Engineer: What surface does this binder cover? The target is the small EDRK-rich factor-like N-terminal domain-containing protein from Flavilitoribacter nigricans, and the binder is a 93-residue minibinder.
Target sequence: MAASAQTATPKVADRQVNQQKRIIKGAKDGEVSKKEAVRLERQQKRINRSKKRAKADGEVTKKERAKLHARQNKASRNIKRAKKNNN
Starting binder sequence: MKEEAKKFREIALAILEDNKKDLREEDLDYDYGGLPPVYRLPFLFLLEEVKEDEEKQKKLLEIADKYIKKLKKNPSVEIGKEFIDELIEFLKQ

Analyst: It covers a largely helical, strongly basic surface with a small greasy patch. Helix 1 of the binder lays F8, I11, A14 and I15 along the target's A27, K34, A37, V38 and E41. Helix 2 sets L41, L44 and F45 over the target's Q20, I23, I24 and A27. The loop between those helices brings D22, E26, D27 and D29 to the target's K45, R49, K52 and R53. All of these structures and verdicts are computed; no measured affinity supports them, so whether any design really binds is unknown.

Engineer: Take the starting design as the reference. The first mutant is D22E+R24I+L41E, with two swaps in the loop after helix 1 and one in helix 2. What happens?

Analyst: It is predicted to be strongly damaging, so the reference stays. There, D22 forms a salt bridge with the target's R49 and a backbone H-bond to it, while R24 lies against R49 despite the like charge. L41 packs on the target's Q20, I23, I24 and E41. The mutant has no reliable modelled pose, so its new contacts can't be read. L41E plausibly hurts by placing a charge among isoleucines, but the three swaps can't be separated.

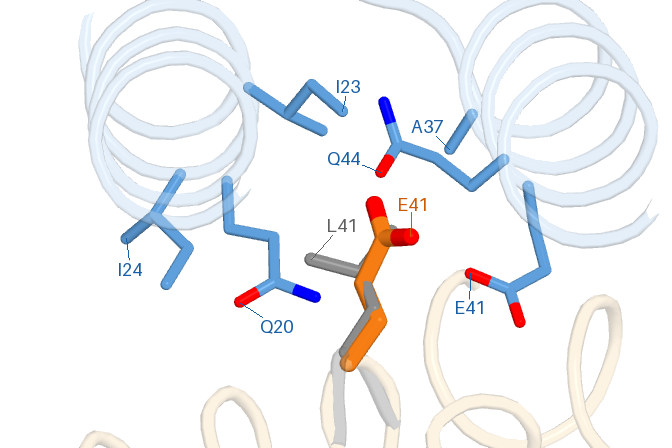
Binder swap L41E, old side chain gray and new one orange, laid onto the earlier design's pose beside the target's Q20, I23, I24 and E41 in blue. Throughout, dashed lines are the polar contacts of just the one model drawn; the text goes by what most predictions agree on, which may be fewer bonds.

Engineer: Next is I15H+D22W, one swap in helix 1 and one in the loop. How does this mutant compare with the reference?

Analyst: It comes out far behind in the prediction, and the reference is unchanged. I15 packs on the target's A37, V38 and E41, and D22 has its charge pairing and backbone H-bond with R49. What replaces them is unknown, because the model can't place the mutant with confidence. A likely cost is that tryptophan has no negative charge to offer R49, though histidine is also a more polar fit for I15's spot.

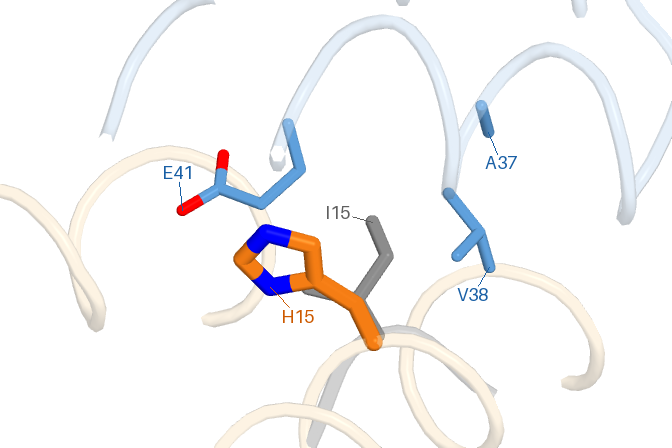
Binder swap I15H, laid onto the earlier design's pose, with the target's A37, V38 and E41.

Engineer: What about P37E+E49A? Position 37 is near the start of helix 2, and 49 is further along it.

Analyst: This mutant is predicted to be tolerated, with no real change, so neither swap is carried forward. E37 still packs on the target's N48, as P37 does. Position 49 has no steady target contact with either residue. The pose shifts, and the binder's R40 gains packing on the target's Q20. The even result probably reflects how little either swap removes.

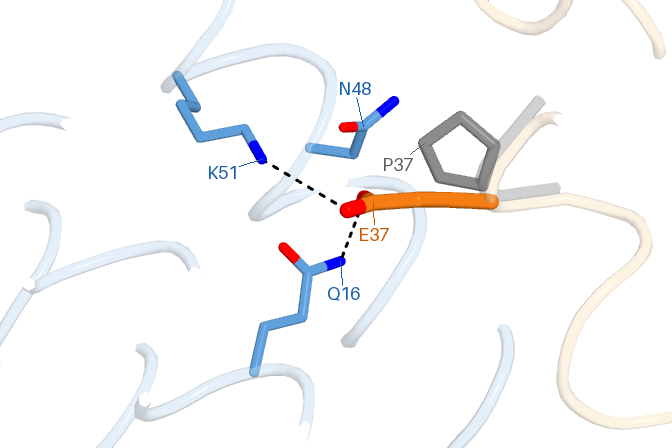
Binder swap P37E near the target's Q16, N48 and K51.

Engineer: Now D18Q in helix 1, R24W in the loop and R40T in helix 2, all together. Does the interface hold?

Analyst: The modelled interface deteriorates plainly, and the reference stays. D18 packs on the target's V38 and forms a salt bridge with R42. R24 lies against R49, and R40 only grazes Q20. The mutant's own contacts are too uncertain to describe. One plausible loss is at position 18, where neutral glutamine can't form a salt bridge with R42.

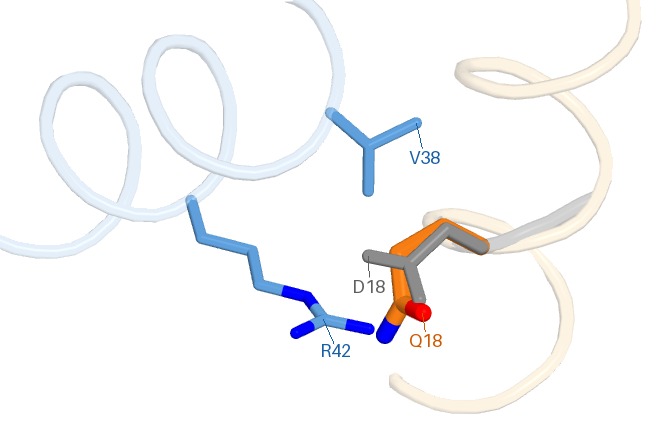
Binder swap D18Q, laid onto the earlier design's pose, with the target's V38 and R42.

Engineer: The next mutant is D31L+E48K, with one swap in the loop and a charge reversal in helix 2. Where does it land?

Analyst: Neither ahead nor behind in the prediction, so the reference remains. D31 has no steady target contact, and L31 merely brushes the target's K55. E48 gives up its salt bridge with the target's K28, but K48 packs on I24 instead. R40 also gains packing on Q20. The carbon chain of K48 may offset the lost charge pair.

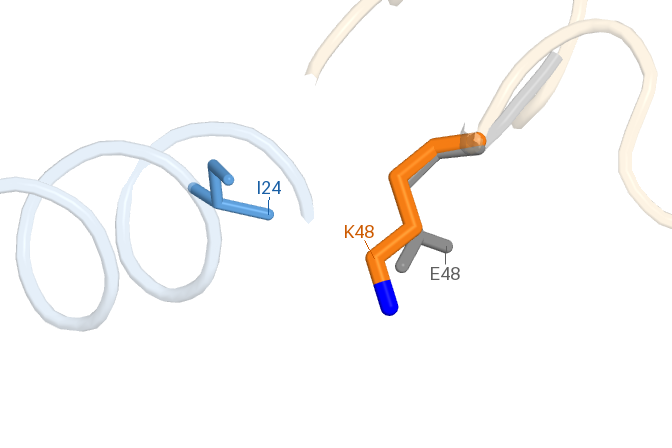
Binder swap E48K, with the old binder laid onto the new pose, near the target's I24.

Engineer: F8W+D27Y+D31W puts three aromatic residues into helix 1 and the loop. What does the prediction say?

Analyst: It underperforms badly in silico, and the reference holds. F8 packs on the target's A27 and K28, while D27 packs on K45 and forms a salt bridge with R49. D31 has no steady contact to lose. No dependable pose emerges for the mutant. D27Y would remove an acid facing R49, which may contribute, but the contacts can't apportion the damage among the three swaps.

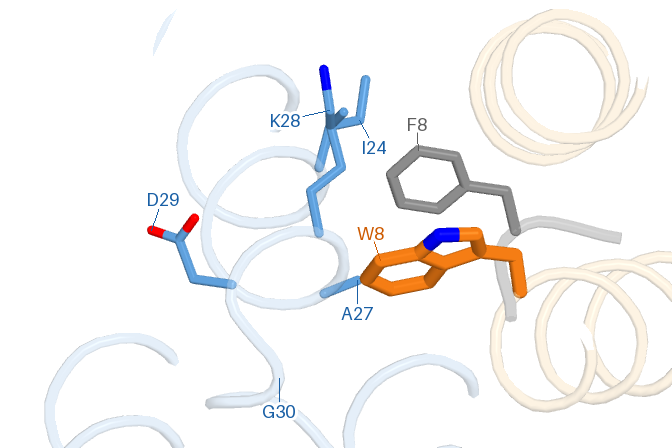
Binder swap F8W near the target's I24, A27 and K28.

Engineer: Then R24E+V38I, a charge reversal in the loop and a slightly larger side chain in helix 2?

Analyst: The mutant is predicted to be tolerated, level with the reference, which stays in place. E24 escapes the like charge of the target's R49 and R53, yet only grazes R49. I38 lightly touches E41, K45 and N48, where V38 touches E41 alone. D22 gains a salt bridge with K45, and E26 and D29 pack on K52. Against that, I15 loses packing on A37, and D29 loses its backbone H-bond to K52. These gains and losses may roughly cancel.

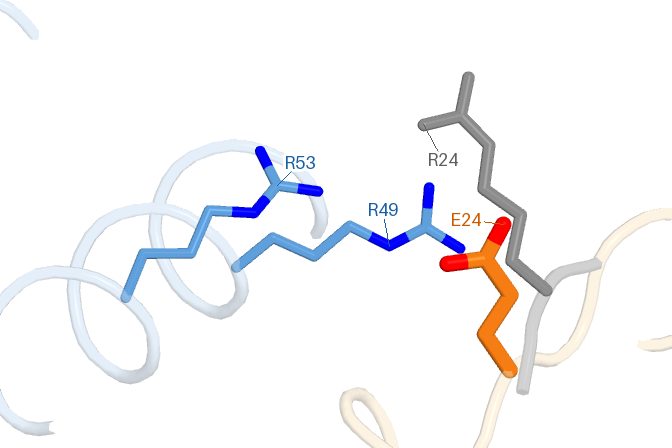
Binder swap R24E near the target's R49 and R53.

Engineer: Try D18E in helix 1, E26D in the loop and F45E in helix 2. How does that mutant fare?

Analyst: Its predicted binding is about the same, so the reference carries on. E18 keeps both the packing on the target's V38 and the salt bridge with R42. D26 loses E26's salt bridges with R49 and R53 and makes only slight contacts. E45 gives up packing on I23, I24 and A27 for a salt bridge with K28. The pose shifts: D22 now pairs with K45, D31 pairs with the target's K51, I11 packs on A27, and I15 loses A37. The new charge pairs may compensate for the lost contacts.

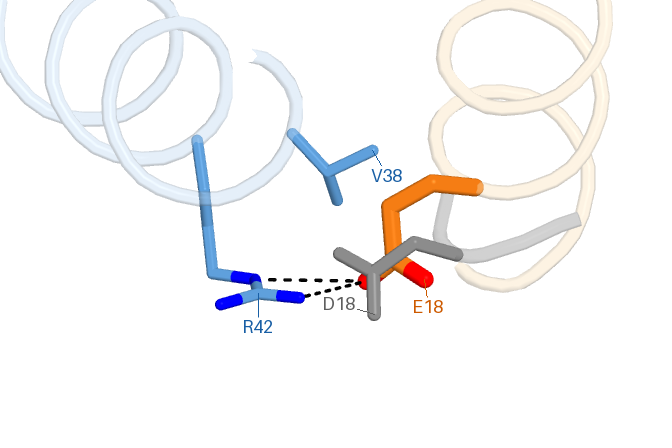
Binder swap D18E near the target's V38 and R42.

Engineer: What does E26S+L41N+E48L do, with one swap in the loop and two in helix 2?

Analyst: It is predicted to impair binding, and the reference is kept. E26 has salt bridges with the target's R49 and R53, L41 covers Q20, I23, I24 and E41, and E48 pairs with K28. The replacements can't be assessed contact by contact, since the modelled pose is unreliable. Polar asparagine is probably a poor partner for the isoleucines beneath L41, but its share of the loss isn't isolated.

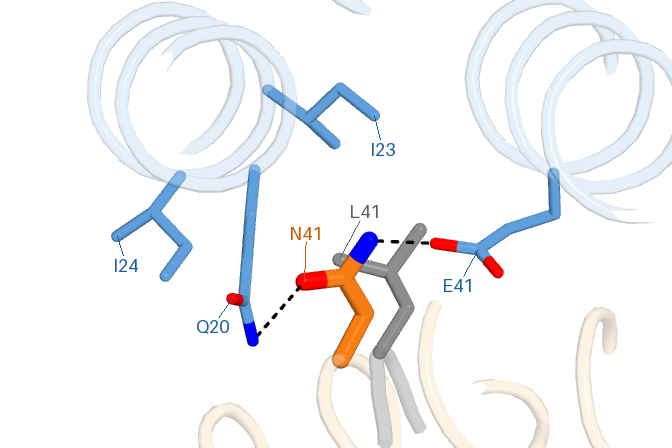
Binder swap L41N near the target's Q20, I23, I24 and E41.

Engineer: Now Y30D+E48R+K51R. Those positions are in the first loop, in helix 2 and in the loop after helix 2.

Analyst: This mutant comes out behind in the prediction, so the reference stands. Y30 just touches the target's K52, E48 forms a salt bridge with K28, and the binder's K51 already sits near K28 with like charge. The new arrangement is unclear in the model. E48R adds positive charge near K28, but E48K does too and is tolerated in its own mutant, so charge alone doesn't explain the result.

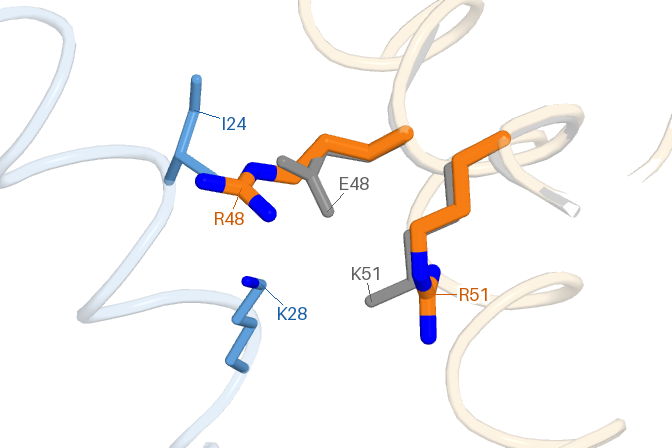
Binder swaps E48R and K51R, laid onto the earlier design's pose, near the target's I24 and K28.

Engineer: And E26Q+V38K+L44Y, one loop swap and two in helix 2?

Analyst: Strongly damaging, by the prediction; the reference doesn't move. E26 packs on the target's R49 and pairs with R49 and R53, V38 grazes E41, and L44 packs on I24. The mutant's contacts remain unresolved. Tyrosine is bulkier and more polar than leucine, which may suit the space by I24 poorly, though the other two swaps could be to blame.

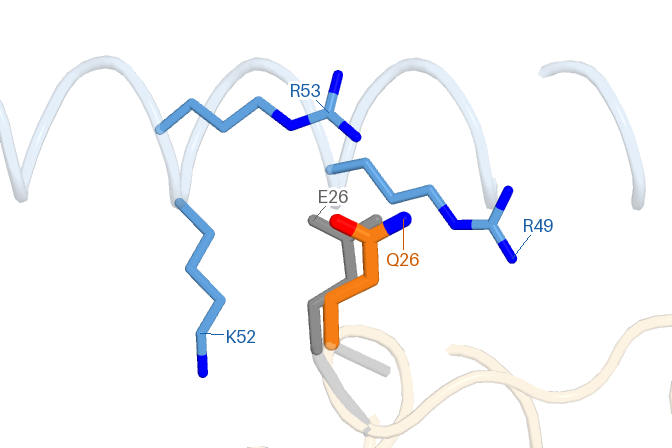
Binder swap E26Q, laid onto the earlier design's pose, with the target's R49, K52 and R53.

Engineer: Consider E10K in helix 1 with F45Y in helix 2. Better or worse than the reference?

Analyst: The mutant underperforms in silico, and the reference remains. K10 brushes the target's K34 just as E10 does, while Y45 keeps I24 and A27 but loses I23. D29 gains packing on K52, D31 a salt bridge with the target's K51, and R40 packing on V17. In exchange, I15 loses A37, E26 its salt bridge with R49, and D27 its packing on K45. K10's like charge near K34 may be part of the problem.

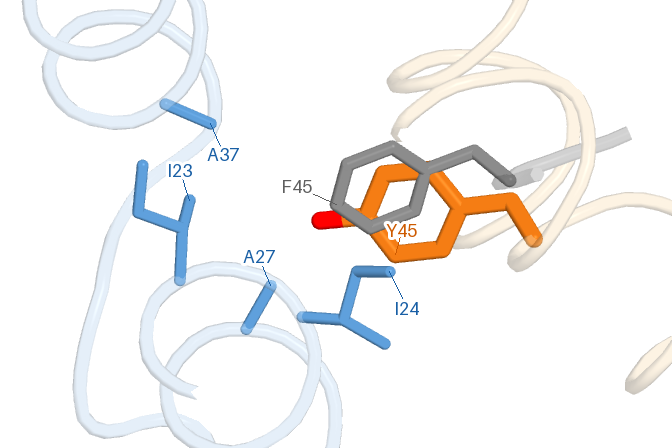
Binder swap F45Y near the target's I23, I24, A27 and A37.

Engineer: The next mutant is L44M+E49F, both in helix 2. What does it do?

Analyst: It comes out far ahead in the prediction and becomes the new reference, carrying both swaps. L44 packs on the target's I24 alone; M44 reaches Q20, K21 and I24. F49 has no steady target contact, as with E49. N19 gains packing on E41, V38 on K45, and R40 an H-bond to Q20, while E26 loses its salt bridge with R49 and D27 its packing on K45. Methionine's long, flexible side chain may help it cover more surface, but the contribution of F49 is unknown.

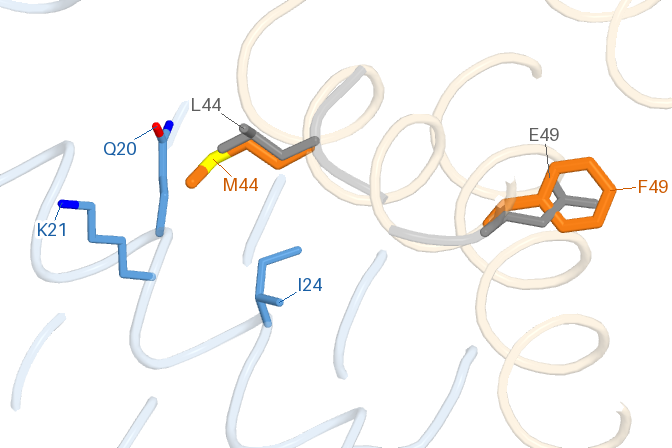
Binder swaps L44M and E49F, with the old binder laid onto the new pose, near the target's Q20, K21 and I24.

Engineer: On that reference, try L23F in the loop with P37D and L46I in helix 2. What follows?

Analyst: The modelled interface improves again, by a plain margin, and all three swaps join the reference. P37 only grazes the target's N48, whereas D37 forms a salt bridge with the target's K51. Neither F23 nor I46 touches the target steadily, so their effect isn't explained by contacts. With a shifted pose, D22 adds a backbone H-bond to K45. D29 trades its backbone H-bond to K52 for packing there and a salt bridge with K55, and R40 loses packing on Q20. An acid facing K51 is a plausible benefit.

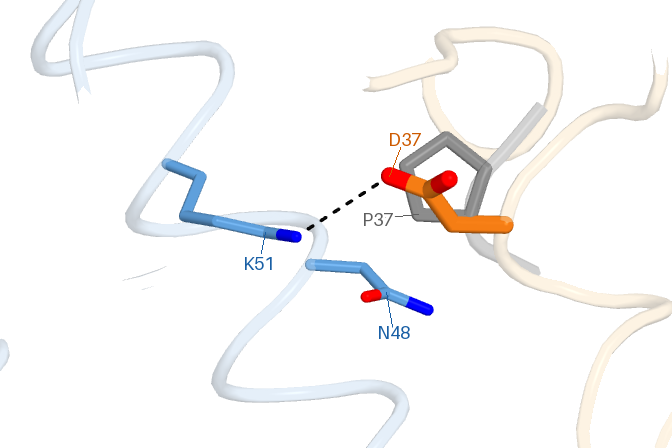
Binder swap P37D near the target's N48 and K51.

Engineer: Now Y32F+L41T, at the end of the loop and in helix 2?

Analyst: This mutant is predicted to be strongly damaging, leaving the reference as it was. Y32 packs on the target's T7 and A13 and H-bonds to D14; F32 keeps no steady contact. T41 packs on and H-bonds to the target's E41, but loses Q20, I23 and I24. F8 also loses A27, and N19 loses both contacts with E41. D18 packing on R42 and a D37 H-bond to Q16 don't make up for this. Threonine is probably too small and polar to cover the isoleucines as L41 does.

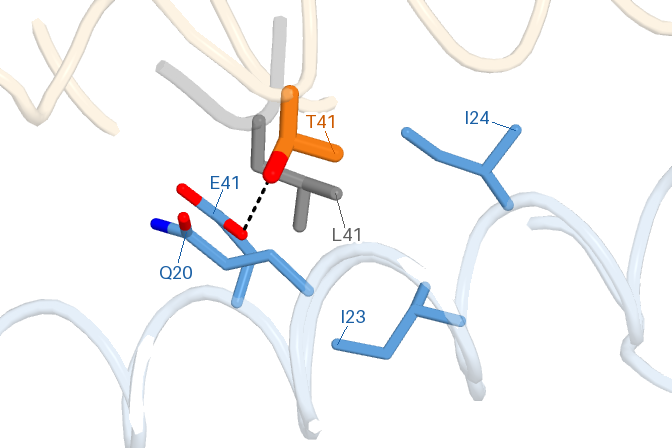
Binder swap L41T near the target's Q20, I23, I24 and E41.

Engineer: How about D29K in the loop with F45M in helix 2?

Analyst: Predicted to be tolerated, with no clear gain, so the reference stays. K29 still packs on the target's K52 but loses the salt bridge with K55. M45 keeps I24 and gives up I23 and A27. After a shift in pose, F8 packs on I24, I11 on A27 and D37 on N48. The side chain of K7 loses its H-bond to the backbone of A27, D31 loses A13, and M44 loses Q20. The new greasy packing may balance these losses.

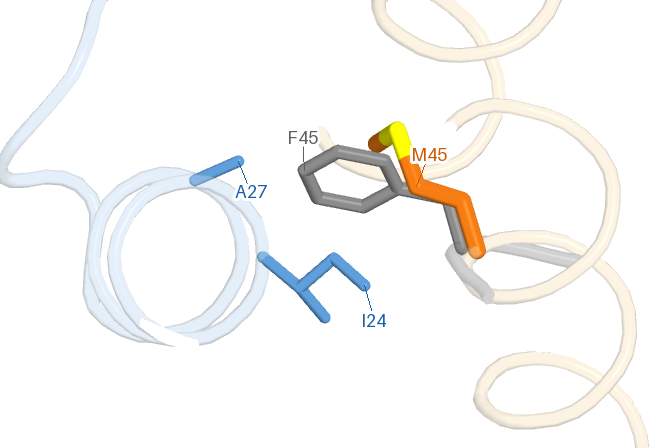
Binder swap F45M, with the old binder laid onto the new pose, near the target's I24 and A27.

Engineer: And D22W+D29Q, which replaces two loop acids?

Analyst: It is predicted to impair binding, and the reference is retained. W22 keeps the backbone H-bond to the target's R49, but loses the one to K45 and the salt bridge with R49. Q29 still packs on K52, without the salt bridge to K55. F8 gains I24, I11 gains A27, and D18 packs on R42, while K7 loses its H-bond to A27's backbone and N19 its contacts with E41. Two neutral side chains in place of acids probably suit this basic stretch less well.

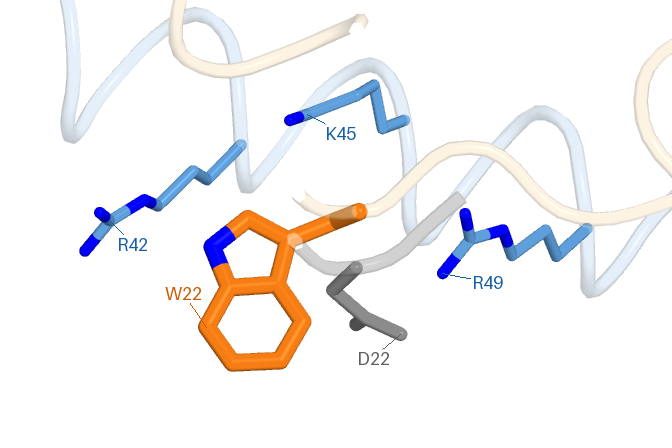
Binder swap D22W near the target's R42, K45 and R49.

Engineer: What of E10W in helix 1 with L41F in helix 2?

Analyst: The mutant falls far behind in the prediction, so the reference is untouched. W10 gains packing on the target's K34 and K35. F41, however, packs on Q20 and Q44 and loses I23, I24 and E41. I15 loses V38, and N19 loses its contacts with E41, with only D37 packing on N48 added. Since phenylalanine is still hydrophobic, its larger ring may be what fits badly at position 41.

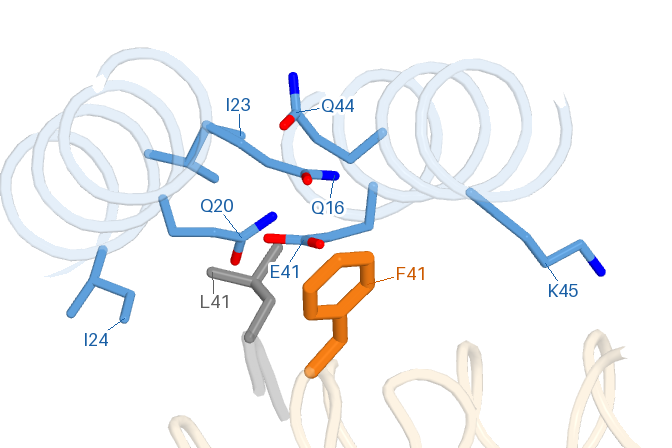
Binder swap L41F near the target's Q20, I23, I24, E41 and Q44.

Engineer: Then R24K+R40A+F45E, one swap in the loop and two in helix 2. Does that mutant gain anything?

Analyst: No, it is predicted to be strongly damaging, and the reference stays. R24 packs on the target's R49. R40 packs on V17 and H-bonds to Q20, despite like charge near the target's K51, and F45 packs on I23, I24 and A27. The mutant's pose is too uncertain to show what replaces these. Alanine can't supply R40's side-chain H-bond, a possible cost. F45E is tolerated in a different mutant, so it can't simply be blamed here.

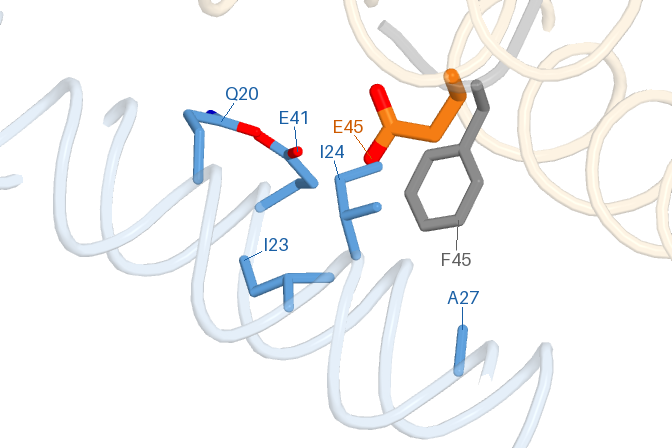
Binder swap F45E near the target's Q20, I23, I24, A27 and E41.

Engineer: Which design is the overall best, then?

Analyst: The current reference, which carries L44M+E49F and L23F+P37D+L46I. It is predicted to far outperform the starting design, and its modelled interface is confident.
Final binder sequence: MKEEAKKFREIALAILEDNKKDFREEDLDYDYGGLPDVYRLPFMFILEFVKEDEEKQKKLLEIADKYIKKLKKNPSVEIGKEFIDELIEFLKQ

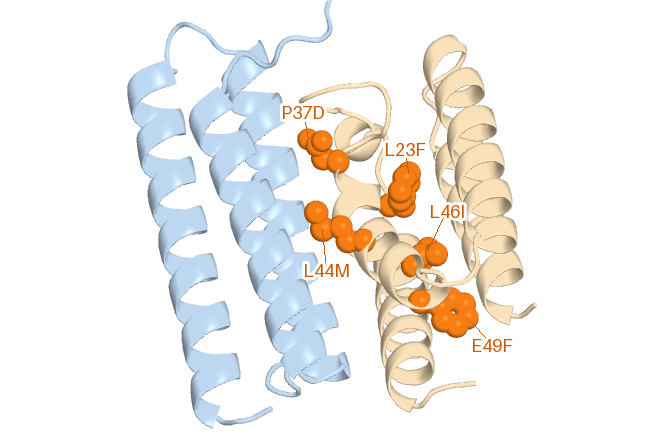
The whole final complex, with the target in pale blue, the binder in pale orange and the side chains that differ from the start as orange spheres.

Engineer: What does this target want from a binder?

Analyst: The predictions favor a greasy core flanked by acids. In helix 2, keep leucine at 41 over the target's I23 and I24: every mutant that changes it, to glutamate, asparagine, threonine or phenylalanine, falls behind, though always with other swaps alongside. At 44, flexible methionine is favored and tyrosine looks risky. Position 45 is more forgiving, since methionine and glutamate can each be tolerated, but phenylalanine covers more of the patch. In helix 1, F8, I11 and I15 continue the greasy contact.

Around the patch, acids suit the target's lysines and arginines. Keep D22 for R49 and an acid at 18 for R42; glutamate serves there too. Aspartate at 37 can pair with the target's K51. E26 and D29 also face basic residues, and their neutral replacements appear only in mutants that lose ground, yet E26D and D29K are tolerated in company, so no single salt bridge is proven essential. Y32 and R40 add polar contacts worth keeping.

Avoid polar or oversized side chains at 41, and avoid stripping acids from the loop. Treat L23F, L46I and E49F as companions of unknown value: they arrive in improved mutants without touching the target, and no mutant tests them alone.